# A Nanobody Against SdhE: A Case Study in Interface Chemistry

The target is the FAD assembly factor SdhE from a Gammaproteobacteria bacterium.

Target sequence: MSASPNILWRCRRGIREMDLLLQQFVSRHYKDLTDEQKKSFSSLLDEADLDIMDWIMGRKPAPTEEYRNLINLICDINNPNYR

Starting nanobody, numbered straight along the chain: QVQLVESGGGLVQAGGSLRLSCAASGRIASRNIMGWFRQAPGKEREFVAVVDDSGGSTDYAHSVKGRFTISRDNAKNTVYLQMNSLKPEDTAVYYCAVLLFRSGEPSEEYWGQGTQVTVSS

Folding the sequences together gives this model.
């Protein structure tokens, strides 16, 4: 199931790299997430921008296994080896 | 550039209805989301309702679900908010917003100037 417009809006953070990562992740992979993963993603979008960016950039580990797994998926989509 | 102009606000008795309109002009990317947000005095701006570019997918804040309906007319680039069963706590400045998606670029966010809705008891 594709992302709701509310999820899409919440992906717009005003930080270029984060916005591109989140938009691309949602466009390509959101429909393939489990219901649990979709709930965790919605919770991740409630976190502070600086915390999310620190997790994406690898400056800090995300605080839960669920968040760490999502961050890994989000970052893998921008891997230059993907088409 | 995108400009958004809200209209339809005003003073209404509790239990009444209002219909807000927001006309968008300028370069509207075909992939977009339009929505309504509101801000009461002394509070942060909060999400009210959002609709996708087809008009077929919508989402609502819990506090307005069942009372408010968002819709859009793509021929007029206009989004509407039908507000029924209004309560004094719905009193706020209502803002129209649009999020545009362009390939390879971060989304672009544009806001209207707002329209006052006041619900008296």
């Amino acid at each position: 199931m594709s992302a709701s417009p509310n999820i899409l809006w919440r992906c717009r953070r005003g930080i270029r790299e984060m916005d591109l990562l989140l938009q691309q992740f949602v466009s390509r992979h959101y429909k393939d997430l489990t219901d649990e993963q979709k709930k965790s993603f919605s919770s991740l979008l409630d976190e502070a921008d600086l915390d999310i960016m620190d997790w994406i950039m690898g400056r800090k580990p995300a605080p839960t296994e669920e968040y760490r797994n999502l961050i890994n998926l989000i970052c893998d989509i921008n891997n230059p080896n993907y088409r | 550039q995108v400009q958004l102009v809200e209209s339809g606000g005003g003073l209404v008795q509790a239990g009444g209805s209002l219909r807000l309109s927001c006309a968008a002009s300028g370069r509207i990317a075909s992939r977009n989301i339009m929505g309504w947000f509101r801000q009461a005095p002394g509070k942060e701006r909060e999400f009210v309702a959002v609709v996708d570019d087809s008009g077929g997918s919508t989402d609502y804040a819990h506090s307005v679900k069942g009372r408010f309906t968002i819709s859009r007319d793509n021929a007029k680039n206009t989004v509407y908010l039908q507000m029924n069963s209004l309560k004094p706590e719905d009193t706020a400045v209502y803002y129209c917003a649009v999020l545009l998606f362009r390939s390879g670029e971060p989304s672009e966010e544009y806001w209207g100037q707002g329209t006052q809705v006041t619900v008296s008891s």

Nothing here was tested at the bench: the structures, and every effect on binding, are a model's predictions.

## Round 1: S107D

Residue 107 sits in CDR3, the long loop that supplies much of the binder's contact surface. In the starting design, S107 hydrogen-bonds to the target's Q23 through both its backbone and its side chain. The mutation S107D replaces a small neutral hydroxyl with a negatively charged carboxylate.

Predicted affinity decreases sharply, and the starting design remains the parent. The model no longer settles on a reliable placement for the complex, so there are no new contacts to read. Charge is a likely factor: this stretch of the binder already carries E105, E108 and E109, and another acid adds to the repulsion among them.

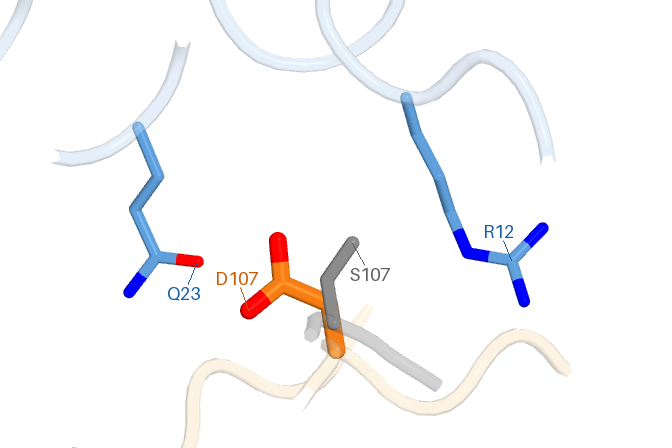
Close-up of S107D with the target's R12 and Q23; the old side chain is gray, the new one orange and the target's residues blue. Only one of the repeated predictions is pictured each time, with dashes for its possible hydrogen bonds; the description keeps to bonds found in a majority of the models.

## Round 2: I33L

I33, in CDR1, rests against the target's P5, L8 and W9, a greasy patch. I33L keeps the side chain's size and its oily character, but moves the branch point one carbon further from the backbone.

The modelled interaction gets stronger, and I33L becomes the new parent. L33 meets the same three target residues as before. Elsewhere, the side chain of the binder's D59 gains a hydrogen bond to the backbone of the target's N6. The likeliest reason is a better fit of leucine's shape against the patch, though the list of contacts alone cannot show this.

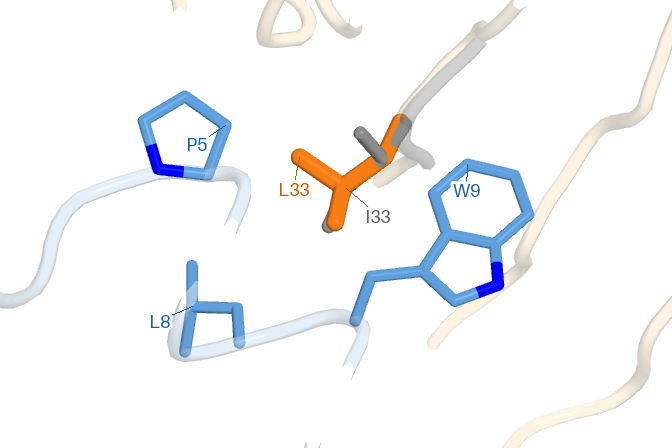
Close-up of I33L with the target's P5, L8 and W9.

## Round 3: A29S

A29 also belongs to CDR1, but it has no lasting contact with the target. A29S adds one hydroxyl group to a side chain that stays small.

The prediction hardly moves, and the parent is kept. S29 makes no steady contact with the target either, which probably explains the indifference. One detail is instructive: the hydrogen bond from D59 to the backbone of N6 disappears in this model, with no visible penalty. That bond may therefore contribute little.

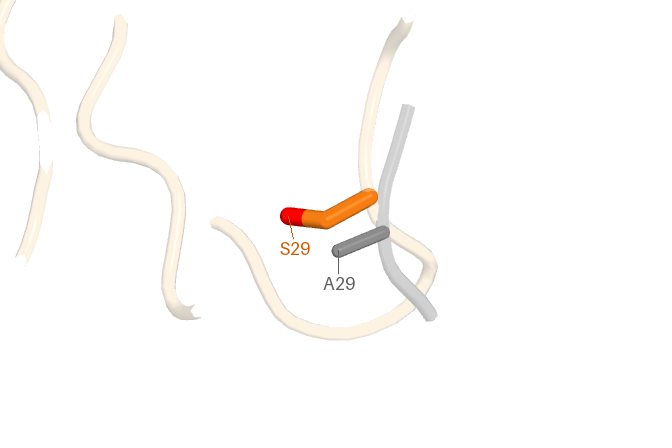
Close-up of A29S, where no target residue is close enough to be drawn.

## Round 4: L100I, R102N and S107N

Three CDR3 mutations arrive together. In the parent, L100 and R102 have no steady contact with the target, while the backbone of S107 hydrogen-bonds to Q23. L100I reshapes an oily side chain, R102N removes a positive charge, and S107N exchanges one small polar group for a slightly larger one.

The triple mutant comes out ahead in the prediction and becomes the parent. I100 still touches nothing steadily, but the backbone of N102 now hydrogen-bonds to Q23, and the backbone of N107 bonds to both R12 and Q23. The binder's F101 settles against L8 of the target, while L33 gives up its contact with L8 and E109 its salt bridge with R12. The added backbone hydrogen bonds may account for the gain, but the three mutations cannot be credited separately.

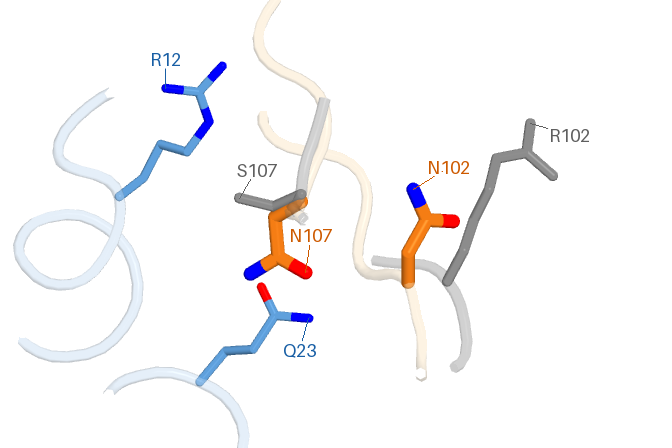
Close-up of S107N and R102N with the target's R12 and Q23.

## Round 5: G104Y

G104 lies in CDR3 just before E105, and only grazes the target's R16 and L20. G104Y puts a large aromatic ring where there was no side chain at all.

Y104 is a much poorer predicted binder, so the parent stands. The ring finds no steady contact of its own, and hydrogen bonds vanish around it: those from the backbones of N102 and E105 to Q23, and that from the side chain of D59 to N6. A bulky group probably forces this part of the loop out of its earlier position.

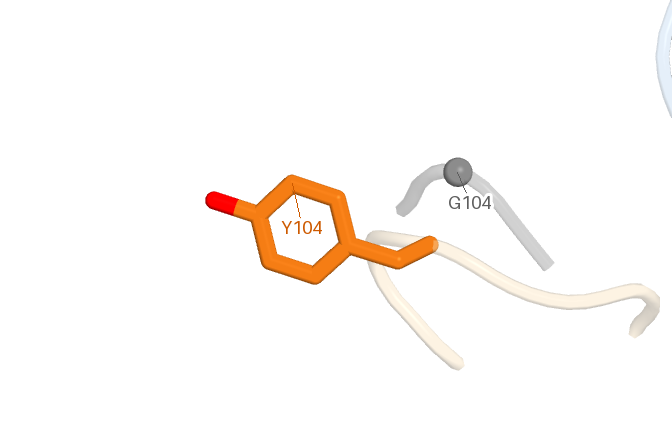
Close-up of G104Y, where no target residue is close enough to be drawn.

## Round 6: G104S

The same glycine is now given a much smaller side chain. G104S adds only a hydroxymethyl group at a position that lightly touches R16 and L20.

Again the prediction falls a long way, and the parent is unchanged. S104 still brushes R16 but no longer L20, and the D59 bond to the backbone of N6 is lost. These small differences don't explain so large a drop. Glycine can adopt backbone shapes that other residues avoid, so the loop may depend on that freedom here, which would fit the result with tyrosine as well.

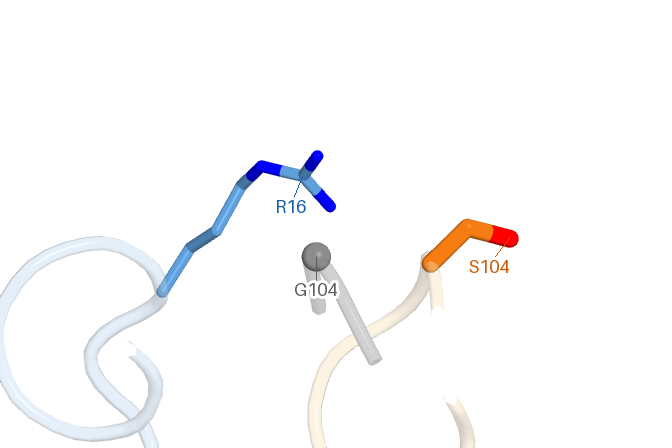
Close-up of G104S near the target's R16, with the old binder laid onto the new pose.

## Round 7: L99K

L99, near the start of CDR3, nestles against the target's W9 and R12. L99K replaces its oily side chain with a long one ending in a positive charge.

The modelled interaction becomes far weaker, and L99 stays in the parent. No dependable pose emerges, so K99 has no contacts to interpret. The likely trouble is that lysine puts a charge beside the indole of W9 and also faces R12, which is positive itself.

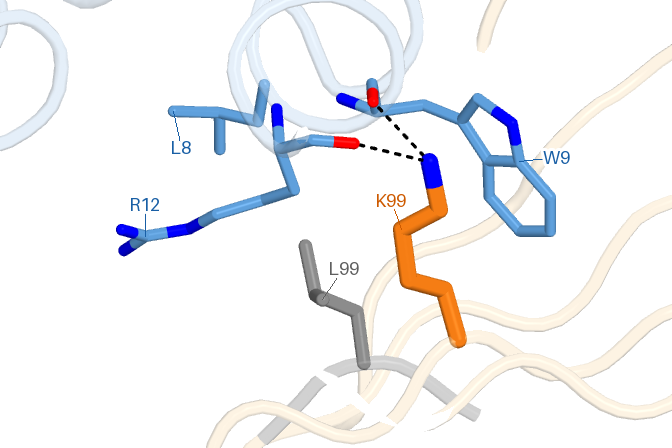
Close-up of L99K with the target's L8, W9 and R12.

## Round 8: L33F

Position 33 comes up again. In the current parent, L33 lies against P5 and W9. L33F keeps the oily character but replaces a branched chain with a larger, flat ring.

F33 falls far behind in the prediction, and the parent keeps its leucine. The model finds no trustworthy arrangement of the two chains. Since the patch clearly accepts oily side chains, size is the probable obstacle: phenylalanine may be too big for the space that leucine fills.

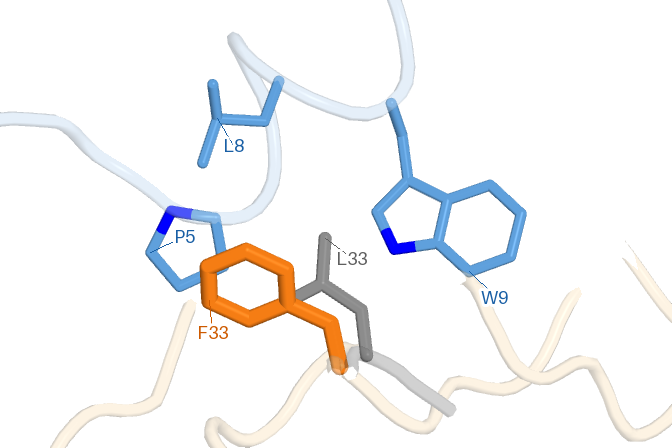
Close-up of L33F with the target's P5, L8 and W9.

## Round 9: A29P, L33I and N107S

This round combines a new residue with two returns to the starting sequence. A29 has no steady target contact, L33 packs against P5 and W9, and the backbone of N107 hydrogen-bonds to R12 and Q23. A29P introduces a rigid proline, while L33I and N107S restore the original isoleucine and serine.

Predicted affinity decreases, though less drastically than with L33F, and the parent is retained. P29 remains clear of the target. I33 touches P5, L8 and W9, and S107 keeps the backbone bonds while adding a side-chain hydrogen bond to Q23. On contacts alone this looks like an improvement, so they don't explain the loss, nor can it be assigned to any one of the three.

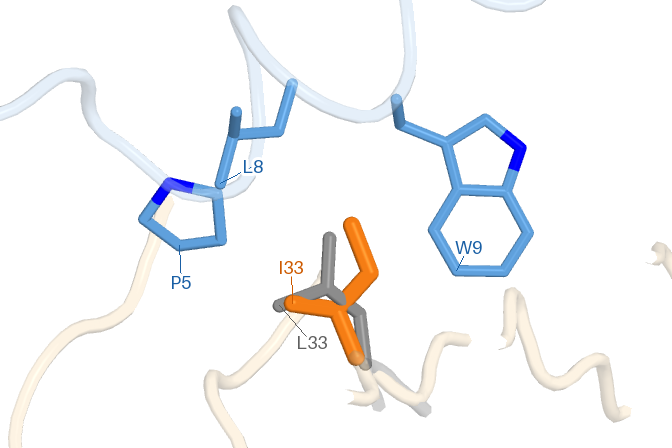
Close-up of L33I with the target's P5, L8 and W9.

## Round 10: G35K

G35 is at the end of CDR1 and just reaches W9 of the target. G35K replaces the smallest residue with a long, positively charged one.

This is a much poorer predicted binder, and G35 remains in the parent. The complex loses its well-defined pose. Lysine's bulk, its charge or both could be responsible, as a tight spot beside an aromatic residue offers little comfort to either.

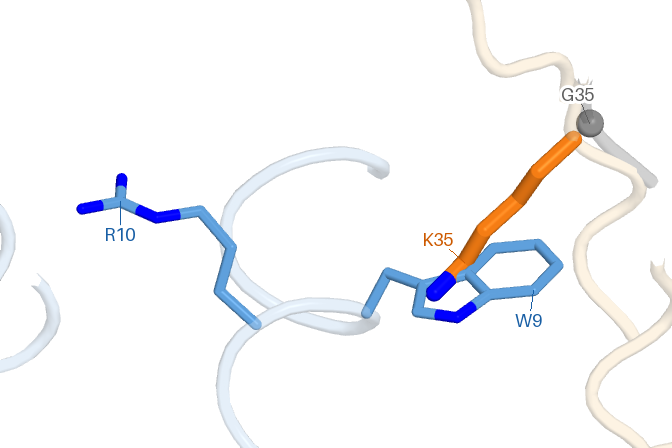
Close-up of G35K with the target's W9 and R10, the variant laid onto the earlier design's pose.

## Round 11: F101L

F101, in the middle of CDR3, has packed against L8 since the triple mutation. F101L trades the aromatic ring for a smaller oily chain.

L101 comes out ahead in the prediction, and the mutation is carried forward in a new parent. Curiously, L101 itself makes no steady contact with the target. Instead, L33 regains its packing on L8, while D59 loses its hydrogen bond to the backbone of N6. A plausible reading is that the smaller side chain leaves L8 free for L33.

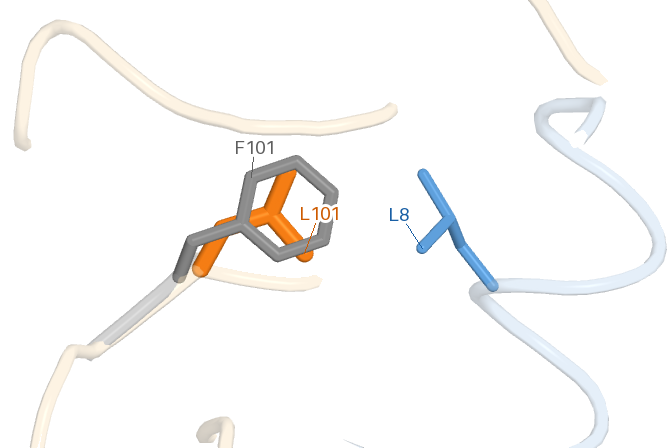
Close-up of F101L with the target's L8.

## Round 12: D52L, S57D and P106I

Two CDR2 mutations join one in CDR3. D52 barely reaches P5, S57 packs against P5, and P106 lies on R16 and L20. D52L removes a negative charge, S57D adds one nearby, and P106I replaces a rigid ring with a flexible oily chain.

The triple mutant drops far behind in the prediction, leaving the parent in place. Yet L52 and D57 still meet P5, and I106 touches R16, L20 and additionally D19. The only listed loss is the hydrogen bond from the backbone of N102 to Q23, which seems too little to explain the size of the fall. Which mutation does the harm is unknown.

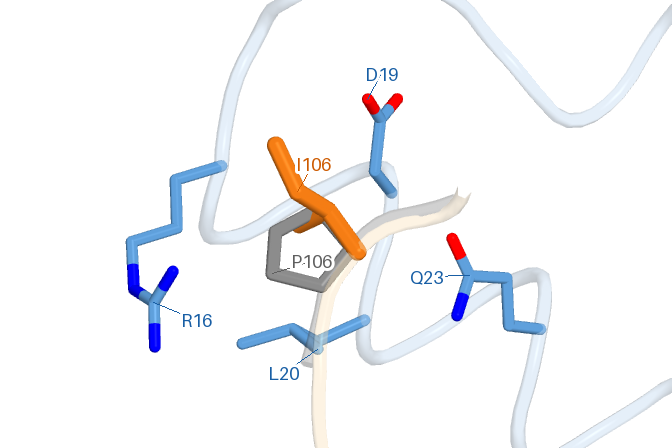
Close-up of P106I with the target's R16, D19, L20 and Q23.

## Round 13: L99E

L99 still packs on W9 and R12. L99E tries the opposite charge to lysine, one that could in principle attract R12.

Even so, predicted affinity decreases greatly, and the parent survives. E99 stays against W9 and R12, N107 packs on Q23, and E109 forms a salt bridge with R12, but the backbone bond from N102 to Q23 is gone. As both charges fail at this position, the likely common cause is the loss of an oily side chain beside W9.

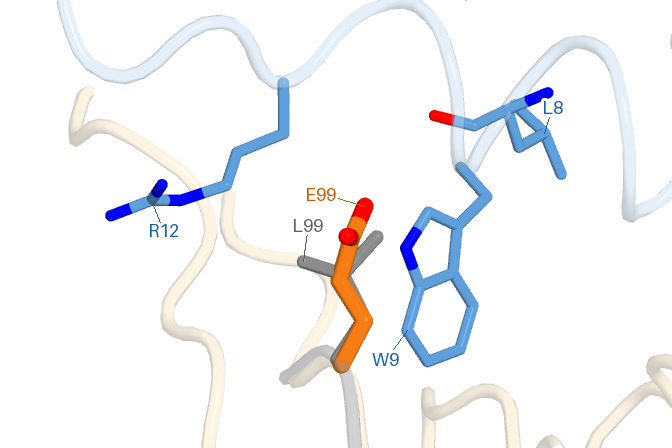
Close-up of L99E with the target's L8, W9 and R12.

## Round 14: A97Y

A97, at the base of CDR3, packs its small methyl group against W9. A97Y offers a large aromatic ring in its place, a possible partner for the tryptophan.

The modelled interaction is far weaker, and A97 is kept. No reliable pose remains in which the two rings could be seen to meet. Tyrosine is probably too large for a place where alanine already touches the target.

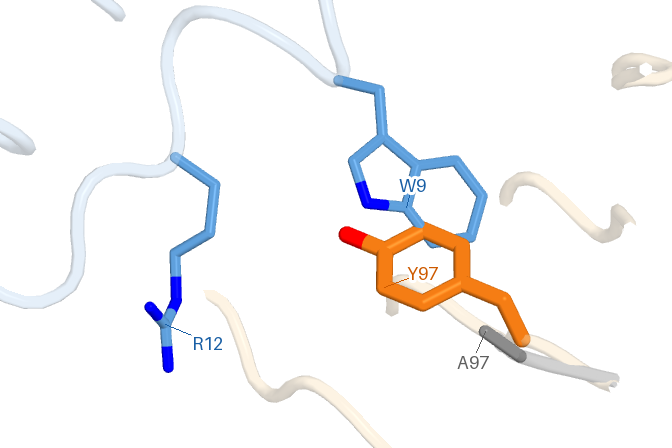
Close-up of A97Y with the target's W9 and R12, the variant laid onto the earlier design's pose.

## Round 15: G35W

G35, with its light touch on W9, is tested once more. G35W brings in the largest side chain of all, this time without a charge.

W35 is a far poorer predicted binder, and the parent does not change. The model again fails to place the binder with confidence. Lysine and tryptophan share little except size, so lack of room is the simplest explanation for both.

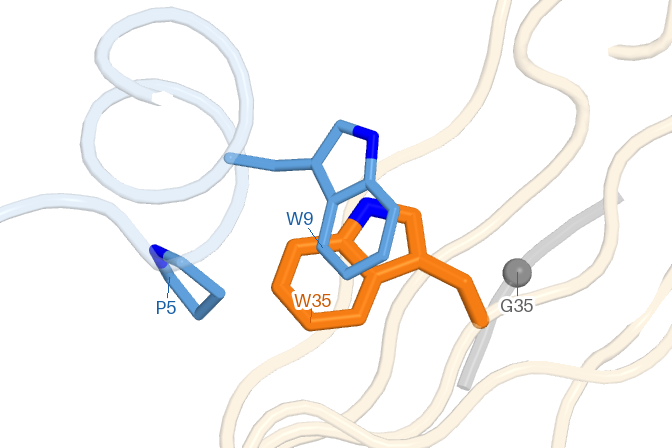
Close-up of G35W with the target's P5 and W9.

## Round 16: G35Q, S57Y and E109S

Three separate sites change together. G35 grazes W9, S57 packs on P5, and E109 hydrogen-bonds to W9 and packs against R12. G35Q adds a mid-sized polar chain, S57Y a large ring, and E109S shortens an acidic side chain to a small neutral one.

The prediction drops heavily, and the parent stands. No confident arrangement survives, so none of the three new residues has contacts to report. Crowding at position 35 and the loss of the acid near R12 are both possible causes, but the round can't separate them.

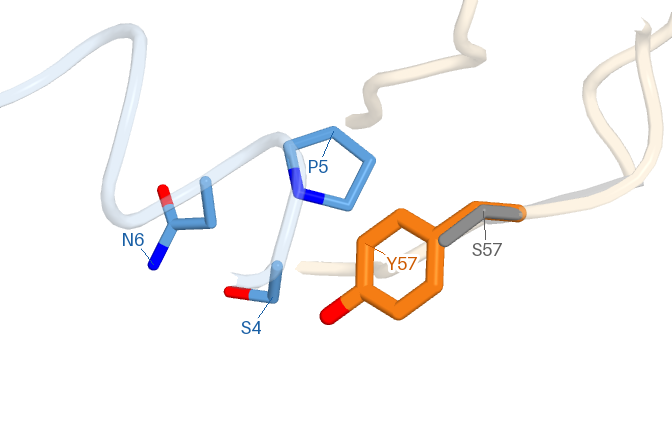
Close-up of S57Y with the target's S4, P5 and N6, the variant laid onto the earlier design's pose.

## The Final Design

The best design is the parent from round 11, which carries I33L, L100I, F101L, R102N and S107N. It is a far better predicted binder than the starting nanobody, and its modelled interface is confident.

Final nanobody: QVQLVESGGGLVQAGGSLRLSCAASGRIASRNLMGWFRQAPGKEREFVAVVDDSGGSTDYAHSVKGRFTISRDNAKNTVYLQMNSLKPEDTAVYYCAVLILNSGEPNEEYWGQGTQVTVSS

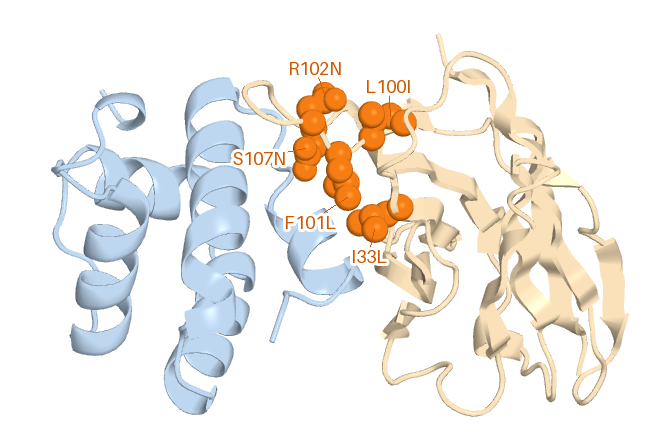
The whole final complex, with the target in pale blue, the binder in pale orange and the side chains that differ from the start as orange spheres.

## What This Target Wants from a Binder

The predictions favor an oily, closely fitted surface around the target's P5, L8 and W9. At position 33, leucine does better than isoleucine in the one direct comparison, and phenylalanine appears too large. Position 99 needs an uncharged, oily side chain against W9, since neither lysine nor glutamate is tolerated. F37, F47 and V50 complete this surface in the model but were never varied.

Small residues matter just as much. Position 97 favors alanine over tyrosine, position 35 favors glycine over lysine or tryptophan, and position 104 favors glycine over even serine.

Around R12, R16 and Q23, the interface is polar. E105 forms a salt bridge with R16, and E109 sits by W9 and R12; keeping both acids is sensible, although E105 was not tested and E109 changed only alongside other residues. The backbones of N102, E105 and N107 hydrogen-bond to Q23, so the loop's shape probably matters as much as its side chains. At position 107, aspartate is strongly disfavored, while asparagine appears only in a successful combination.

Avoid, then, bulk at the tight positions and charge beside W9. Be wary, too, of counting contacts: several variants keep or add them and still fare worse in the prediction.